Interviewer: What is the target, and where does the binder sit?

Designer: It is a DUF6985 domain-containing protein from Streptococcus. The site is mostly loops, mixing aspartates with hydrophobic side chains. The structures and binding effects here are all model predictions, so experiments could disagree.

Interviewer: The target sequence is: MKIVHPVFGELTFNNGWTKSIKLNIFKKEFSVEINIDADEDAVFDENQIKAFEFFFSDIQNCVTQAENGIVGYYNSIIDEVIDRLDSDSNFGQKLLNAKDNPSEIFKFLTVKQIMIPMNFDDNTREAGFICYCEWDIENGVGIKYINEQISEIGFQDILL

The 64-residue starting minibinder is: GVEVTREGDDLFVRTPVDGNTFFVHLDLAEKKMVSMDHEKPGPSFSQKQEVVEVARAVYDARRQ

A model of the two together, with the target as the first chain:
Amino acid sequence: MKIVHPVFGELTFNNGWTKSIKLNIFKKEFSVEINIDADEDAVFDENQIKAFEFFFSDIQNCVTQAENGIVGYYNSIIDEVIDRLDSDSNFGQKLLNAKDNPSEIFKFLTVKQIMIPMNFDDNTREAGFICYCEWDIENGVGIKYINEQISEIGFQDILL
Amino acid sequence: GVEVTREGDDLFVRTPVDGNTFFVHLDLAEKKMVSMDHEKPGPSFSQKQEVVEVARAVYDARRQ
């Protein structure tokens, strides 16, 4: 099912309303799926429309925040991840060596989506990145923005 | 299908998605989803997205 929205452009329904873009982030280019989270009747909240507009109006600012924020997040959680690995793990050593090294941390990441979630509060704009990460295949990484400022970095489901 | 119970500003939604059963707590006063729980382990992110879509429909129907 496809629609053309005056602000979002052409969208295809696939577990939300989606379109693809190319984005440079984490010193890589990704094909990223924008997902406007809504049901098949394509009724979008004004705050979702504004979230899309504001997030993309200065996408580089959001990218810079993510690149800076992910380093702090990685450093805050990675020792626990390493402790759960075998003591002889080459992968564990790669993770340890990447601490405080943005270029090495970025290598573990693949950006899959920019999500514009359903928003229960009419007064806020929400958006975020959904990422695959090599250190936690099951939970990934979510980078959540409220009003174009990072509010949380954690598992992917923080964006729900 | 979808079952909804209301206690004041609290909505409790029970909904099946893809062979799992989800339980969502919504707060109309604070305008948020308080929690999402599920009967079987390991729901996918897209299954959780479907649950939020159901929860949003319930929320919209009750807040007006």
């Amino acid at each position: 099912m496809k629609i053309v929205h005056p602000v979002f452009g052409e969208l295809t329904f696939n577990n939300g309303w989606t379109k693809s873009i190319k984005l440079n982030i984490f010193k890589k280019e990704f094909s990223v799926e924008i997902n406007i989270d809504a049901d098949e009747d394509a009724v979008f909240d004004e705050n979702q429309i504004k979230a899309f507009e504001f997030f993309f109006s200065d996408i580089q600012n959001c990218v810079t925040q993510a690149e800076n924020g992910i380093v702090g997040y990685y450093n805050s959680i990675i020792d626990e991840v390493i402790d759960r690995l075998d003591s002889d793990s080459n992968f564990g050593q790669k993770l340890l060596n990447a601490k405080d090294n943005p270029s090495e941390i970025f290598k573990f990441l693949t950006v899959k989506q920019i999500m514009i979630p359903m928003n229960f509060d009419d007064n806020t704009r929400e958006a975020g990145f959904i990422c695959y990460c090599e250190w936690d295949i099951e939970n990934g990484v979510g980078i959540k923005y409220i009003n174009e400022q990072i509010s949380e970095i954690g598992f992917q489901d923080i964006l729900l | 299908g979808v079952e909804v119970t209301r206690e004041g500003d609290d909505l409790f939604v029970r909904t099946p998605v893809d062979g799992n059963t989800f339980f969502v707590h919504l707060d109309l006063a604070e305008k948020k989803m308080v929690s999402m729980d599920h009967e079987k382990p390991g729901p996918s992110f897209s299954q959780k997205q479907e649950v939020v879509e159901v929860a949003r429909a319930v929320y919209d129907a009750r807040r007006q």

The first mutant is Phe45→Tyr/Glu53→Asp. On the binder's helix, Phe45 lies against target Met115, Ile130, Gln156, Asp157 and Leu160, while Glu53 touches target Met118 near Asp37. Does this pair damage the interface?

Designer: Yes, predicted binding suffers, so the start stays. The mutant cannot be placed reliably, so no contacts tell us which edit is responsible.

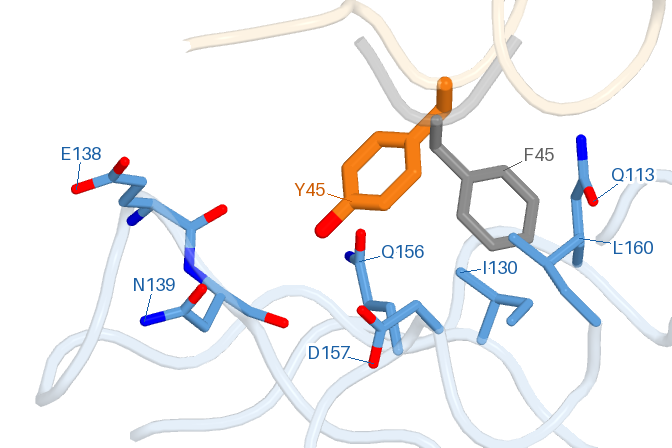
Phe45→Tyr is overlaid on the earlier pose near target Ile130, Gln156 and Leu160, with the old side chain gray, the new one orange and target residues blue. Here and below, any dashes link polar atoms that lie close in one sampled model; the text goes by what most predictions agree on, which may be fewer bonds.

Interviewer: Binder Ser46 grazes target Asn15, and Glu53 sits near the like charge of target Asp37. Does Ser46→Ala/Glu53→Arg improve on the start?

Designer: Yes, predicted binding improves greatly, and both edits carry forward. Ala46 rests on target Asn15. Arg53 forms a salt bridge with target Asp37, hydrogen-bonds to Asn15's side chain and backbone, and touches Asp39 and Met118. Binder Gln49 also gains a hydrogen bond to that asparagine. Turning repulsion into attraction plausibly helps, though neither edit is seen alone.

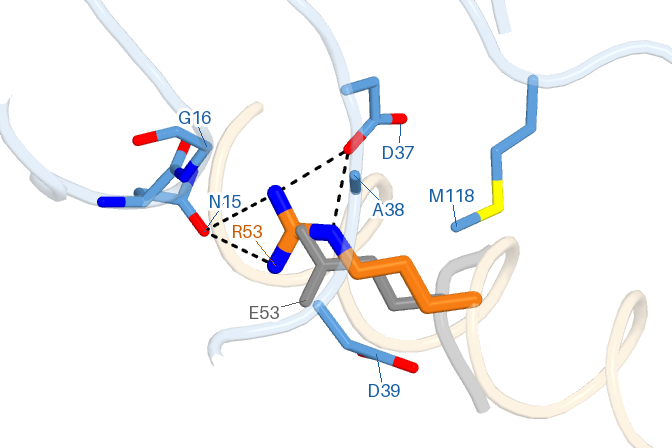
Glu53→Arg is shown with target Asn15, Asp37, Asp39 and Met118.

Interviewer: Binder Gln49 now hydrogen-bonds to target Asn15 and Asp37 and touches Met115. Is Gln49→Arg a stronger binder than the best design so far?

Designer: No, it is predicted to be weaker. Arginine makes a salt bridge with target Asp37, hydrogen-bonds to Asn35 and Asn15's backbone, and still touches Met115. But binder Met33 loses target Leu160, so accommodating the larger residue may disturb packing elsewhere.

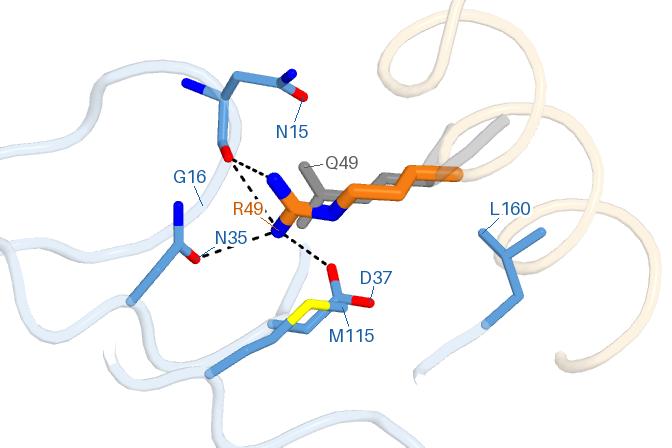
Gln49→Arg is shown with target Asn15, Asn35, Asp37 and Met115.

Interviewer: Lys31, on the binder's fourth strand, leans on target Asp121. Would you expect Lys31→Pro to bind less well?

Designer: Yes, weaker binding is expected. Proline touches target Phe120 as well as Asp121, but it removes a positive charge beside an acidic loop and lacks the backbone NH that strands use for pairing. Either could contribute.

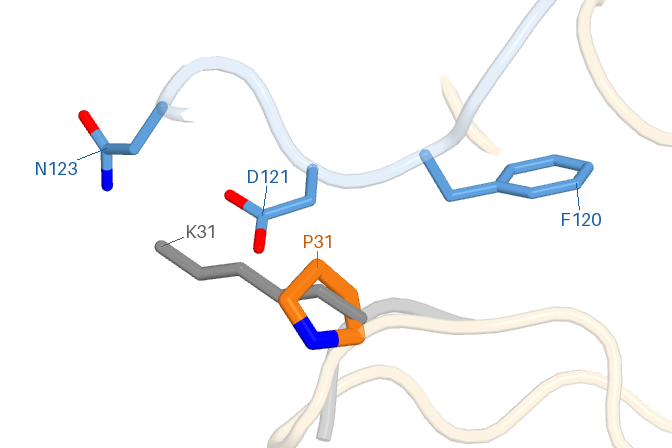
Lys31→Pro is shown with target Phe120, Asp121 and Asn123.

Interviewer: Binder Phe45 nestles among target Met115, Ile130, Gln156 and Leu160, and Ala46 meets target Asn15. Tell me if Phe45→Val/Ala46→Tyr compromises binding.

Designer: Yes, predicted binding is badly compromised, and no dependable pose emerges. Valine may be too short to fill the ring's place, or tyrosine too bulky next door.

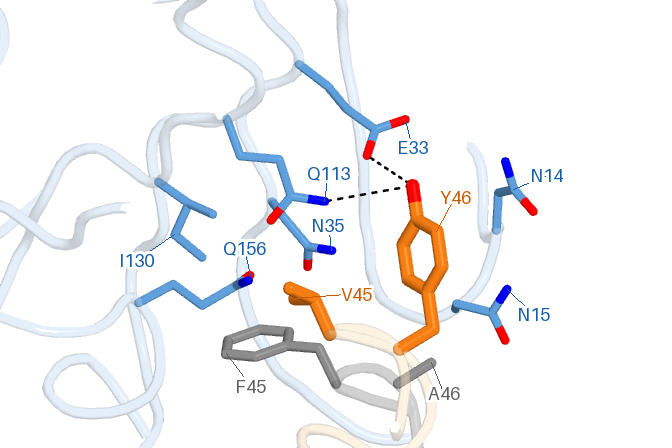
Phe45→Val/Ala46→Tyr is shown with target Asn15, Ile130 and Gln156.

Interviewer: Further along the helix, Val52 contacts target Leu160, and Ala55 just brushes target Phe120. Does Val52→Gln/Ala55→Met bind better?

Designer: No, modelled binding is far worse, with the binder's placement uncertain. A polar amide probably suits that leucine poorly, and methionine may crowd the interface, but the effects cannot be separated.

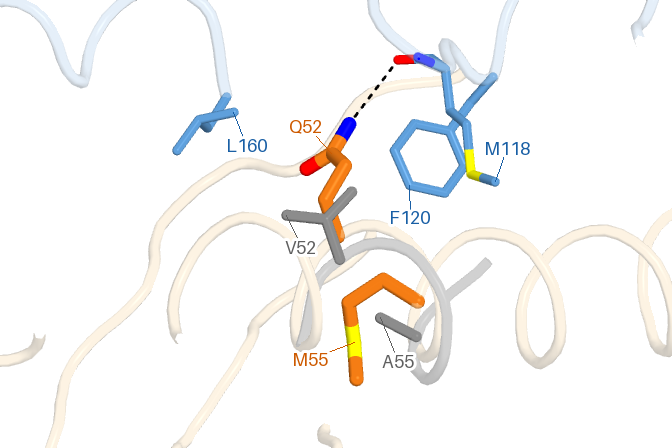
Val52→Gln/Ala55→Met is shown with target Met118, Phe120 and Leu160.

Interviewer: Return to binder Gln49, which links target Asn15 and Asp37. Does Gln49→His harm the interface?

Designer: Yes, binding is predicted to suffer. Histidine hydrogen-bonds to target Asp37 and touches Met115 and Leu160, but the Asn15 bond goes. Binder Phe45 also loses target Met115, and binder Lys48 loses target Leu160. As with arginine, the replacement seems to unsettle packing that glutamine allows.

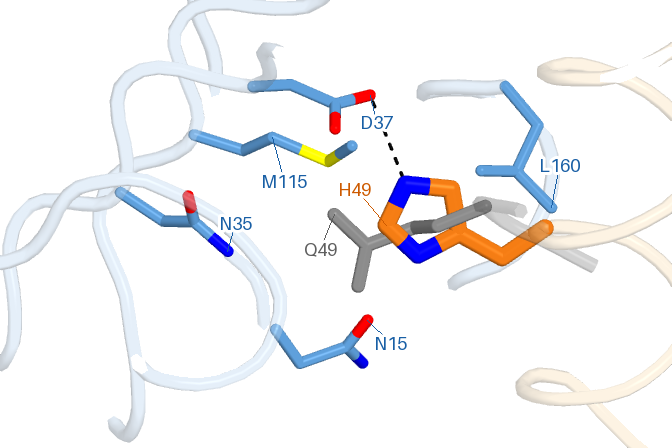
Gln49→His is shown with target Asn15, Asp37, Met115 and Leu160.

Interviewer: Binder Lys31 touches target Asp121. On the helix, Arg56 forms a salt bridge with target Asp45, lies along Met118 and Phe120, and hydrogen-bonds to Asn119's backbone. Does Lys31→Val/Arg56→Val improve on the best design so far?

Designer: No, computed binding declines sharply, leaving no trustworthy pose. Two long, positive side chains become short and neutral, which probably sacrifices both reach and attraction to this acidic surface.

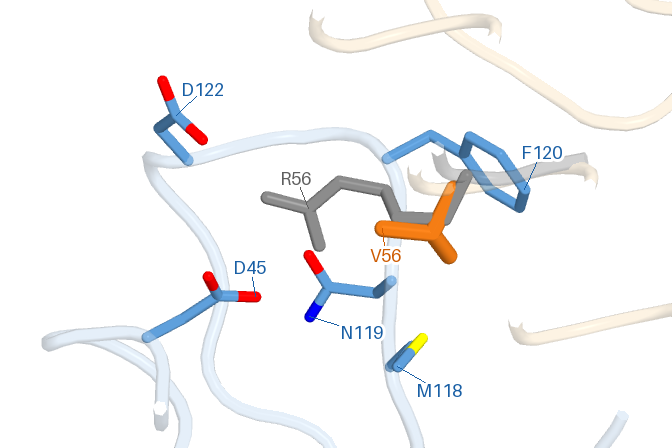
Arg56→Val is overlaid on the earlier pose near target Asp45, Met118, Asn119 and Phe120.

Interviewer: Lys32, on the binder's fourth strand, hardly reaches target Phe120. Is Lys32→Ile a stronger binder?

Designer: No, weaker in the prediction. Isoleucine makes the same marginal contact, so the contacts don't explain the drop. Losing positive charge is one possibility.

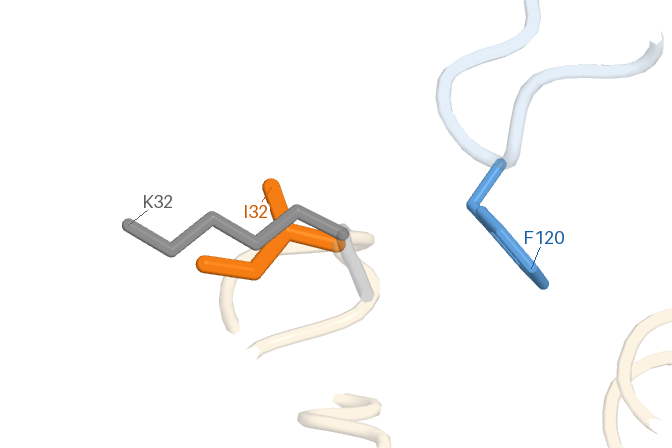
Lys32→Ile is shown with target Phe120.

Interviewer: Asp27, on the binder's third strand, has no lasting target contact, while Glu50 on its helix lies near target Asp39. Should we anticipate weaker binding from Asp27→Ser/Glu50→Lys?

Designer: No, better binding is predicted, and this becomes the best design so far. Ser27 likewise has no steady partner, and Lys50 only skims target Asn15, which gains a hydrogen bond from binder Ala46's backbone and packing from Arg53. With no new salt bridge, the benefit may come from reduced repulsion, since both edits remove negative charge.

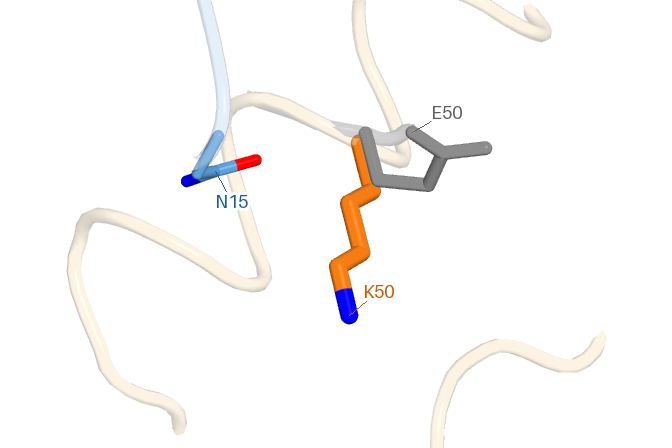
Glu50→Lys is shown with target Asn15.

Interviewer: Binder Phe45 still sits against target Met115, Ile130, Gln156 and Leu160. Tell me whether Phe45→Ser compromises binding.

Designer: Yes, severely, according to the prediction. Serine gives up all those contacts and only grazes target Asn15. Binder Met33 also loses target Leu160, and binder Val52 loses target Phe120. This single edit suggests that the ring anchors the helix in a largely hydrophobic patch, consistent with the tyrosine and valine mutants.

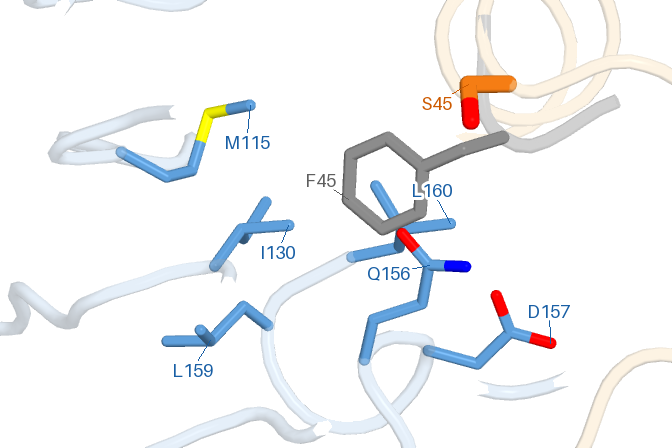
Phe45→Ser is shown with target Met115, Ile130, Gln156 and Leu160.

Interviewer: Binder Lys32 is at the fringe of target Phe120, while Arg53 bonds with target Asn15 and Asp37 and touches Ala38, Asp39 and Met118. Does Lys32→Met/Arg53→Ile make binding better?

Designer: No, predicted binding is much worse. Met32 remains peripheral. Ile53 keeps the contacts with target Ala38, Asp39 and Met118 but makes no salt bridge or hydrogen bonds, and binder Gln49 loses its bonds to target Asn15 and Asp37. Packing alone seems a poor substitute for that network, although the Lys32 edit may share the blame.

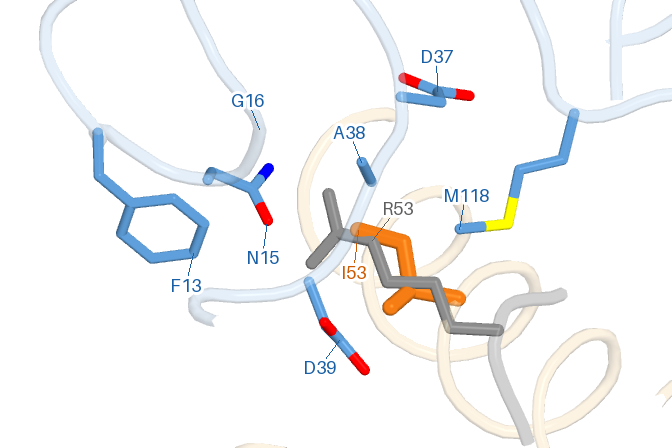
Arg53→Ile is shown with target Asn15, Asp37, Ala38, Asp39 and Met118.

Interviewer: Binder Lys31 meets target Asp121, and Gln49 engages target Asn15, Asp37 and Met115. Does Lys31→Tyr/Gln49→Trp damage the interface?

Designer: Yes, modelled binding suffers heavily. Tyr31 touches target Phe120 instead, and Trp49 lies against target Asp37, Met115 and Leu160 without glutamine's hydrogen bonds. Covering a carboxylate without giving it a partner is generally costly, which could be part of the problem.

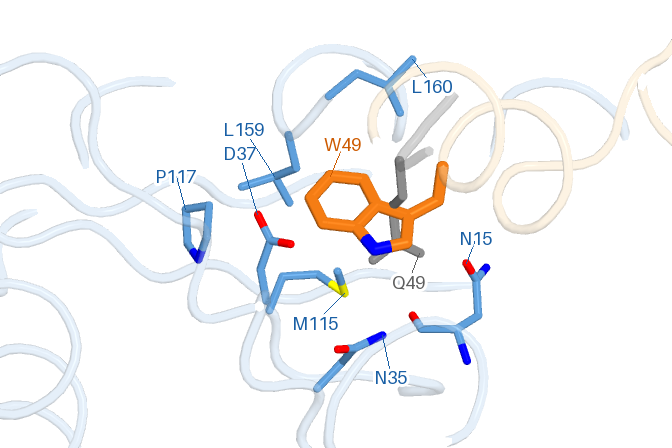
Gln49→Trp is shown with target Asn15, Asp37, Met115 and Leu160.

Interviewer: Binder Arg56 pairs with target Asp45, touches Met118 and Phe120, and bonds to Asn119's backbone. Compared with the best design so far, does Arg56→Lys improve binding?

Designer: Yes, predicted binding improves, and the edit is kept. Lysine preserves the salt bridge and packing, though not the backbone bond. Meanwhile binder Gln49 gains a hydrogen bond to target Asn15's backbone and packs against Asp37. Perhaps the slimmer cation lets the helix settle more favorably.

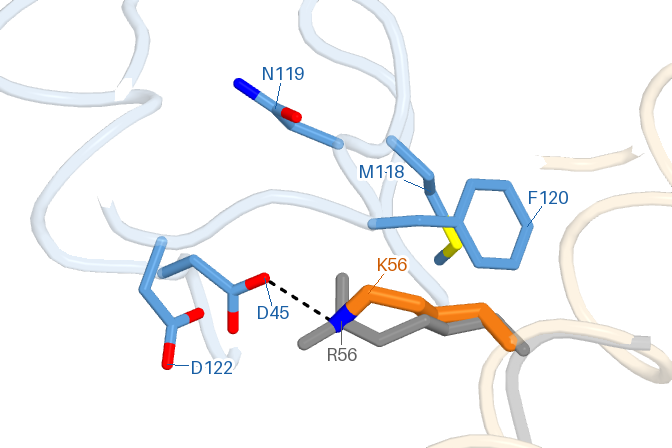
Arg56→Lys is shown with target Asp45, Met118, Asn119 and Phe120.

Interviewer: Binder Ala46 bonds through its backbone to target Asn15. Tyr59, late in the helix, rests on target Phe120 and hydrogen-bonds to its backbone. Is Ala46→Tyr/Tyr59→Ile stronger?

Designer: No, it is computed to be far weaker. Tyr46 touches target Asn15 and Ile59 touches target Phe120, but both hydrogen bonds disappear. New bonds from binder Lys56 and Arg63 to the target's backbone apparently fail to compensate. Either edit could dominate.

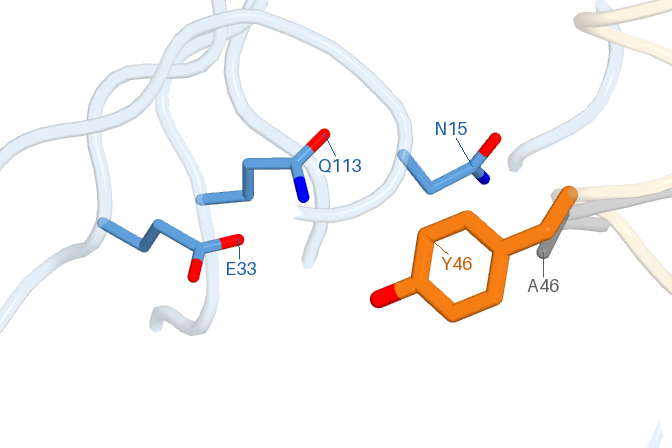
Ala46→Tyr is shown with target Asn15, Glu33 and Gln113.

Interviewer: With binder Lys31 against target Asp121 and Lys32 just reaching target Phe120, would you expect Lys31→Leu/Lys32→Ile to bind less well?

Designer: Yes, much weaker binding is expected. Leu31 contacts target Leu160 instead, and Ile32 has no stable contact. Binder Met33 loses target Phe120 and Leu160, and binder Tyr59 loses its hydrogen bond. Swapping both charges for hydrophobic groups may shift how this strand meets the target.

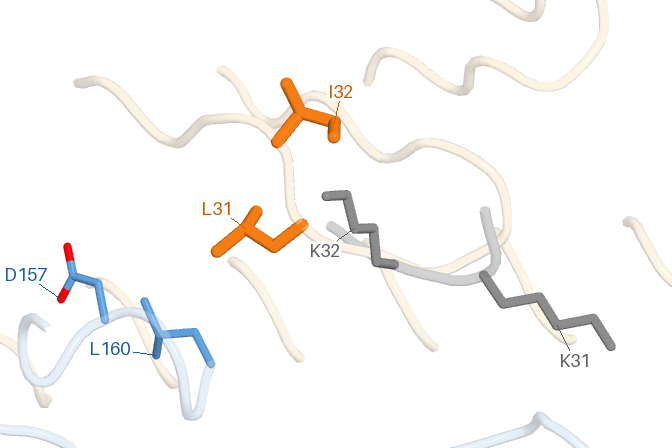
Lys31→Leu/Lys32→Ile is shown near target Asp157 and Leu160, with the old binder overlaid on the new pose.

Interviewer: Which design ranks best overall?

Designer: The one carrying Asp27→Ser/Ser46→Ala/Glu50→Lys/Glu53→Arg/Arg56→Lys. It is predicted to bind far better than the start, with a confidently modelled interface.

Its sequence is: GVEVTREGDDLFVRTPVDGNTFFVHLSLAEKKMVSMDHEKPGPSFAQKQKVVRVAKAVYDARRQ

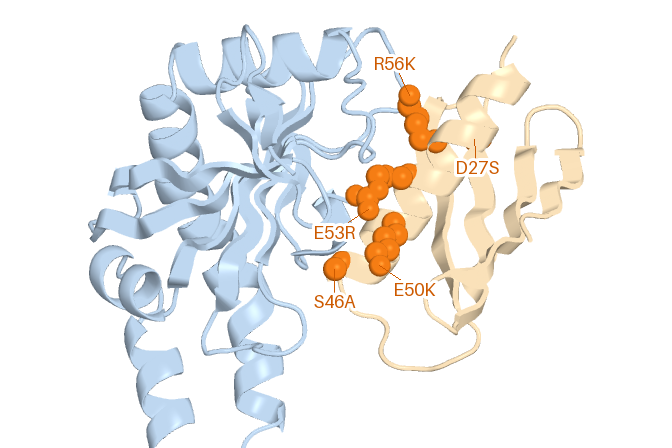
The final complex shows the target in pale blue and the binder in pale orange, with side chains that differ from the start as orange spheres.

Interviewer: What does this target want from a binder?

Designer: The predictions favor a helix combining hydrophobic packing with positive charge. Phenylalanine at binder position 45 covers target Met115, Ile130 and Leu160, while binder Met33 and Val52 meet target Phe120 and Leu160. Glutamine at 49 and arginine at 53 supply polar bonds to target Asn15 and Asp37, with a small alanine at 46. At 56, lysine is preferred to arginine opposite target Asp45, and tyrosine at 59 both packs and bonds with target Phe120. Binder Lys48 and Arg63 pair with target Asp157 and Asp122, though no mutant tests them.

The predictions also favor keeping the binder's lysines at 31 and 32. They argue against acidic residues facing target Asp37 and Asp39, shrinking position 45, and bulkier residues at 49. The preferences at 46, 50, 52, 53 and 59 are less certain, because they rest on paired edits.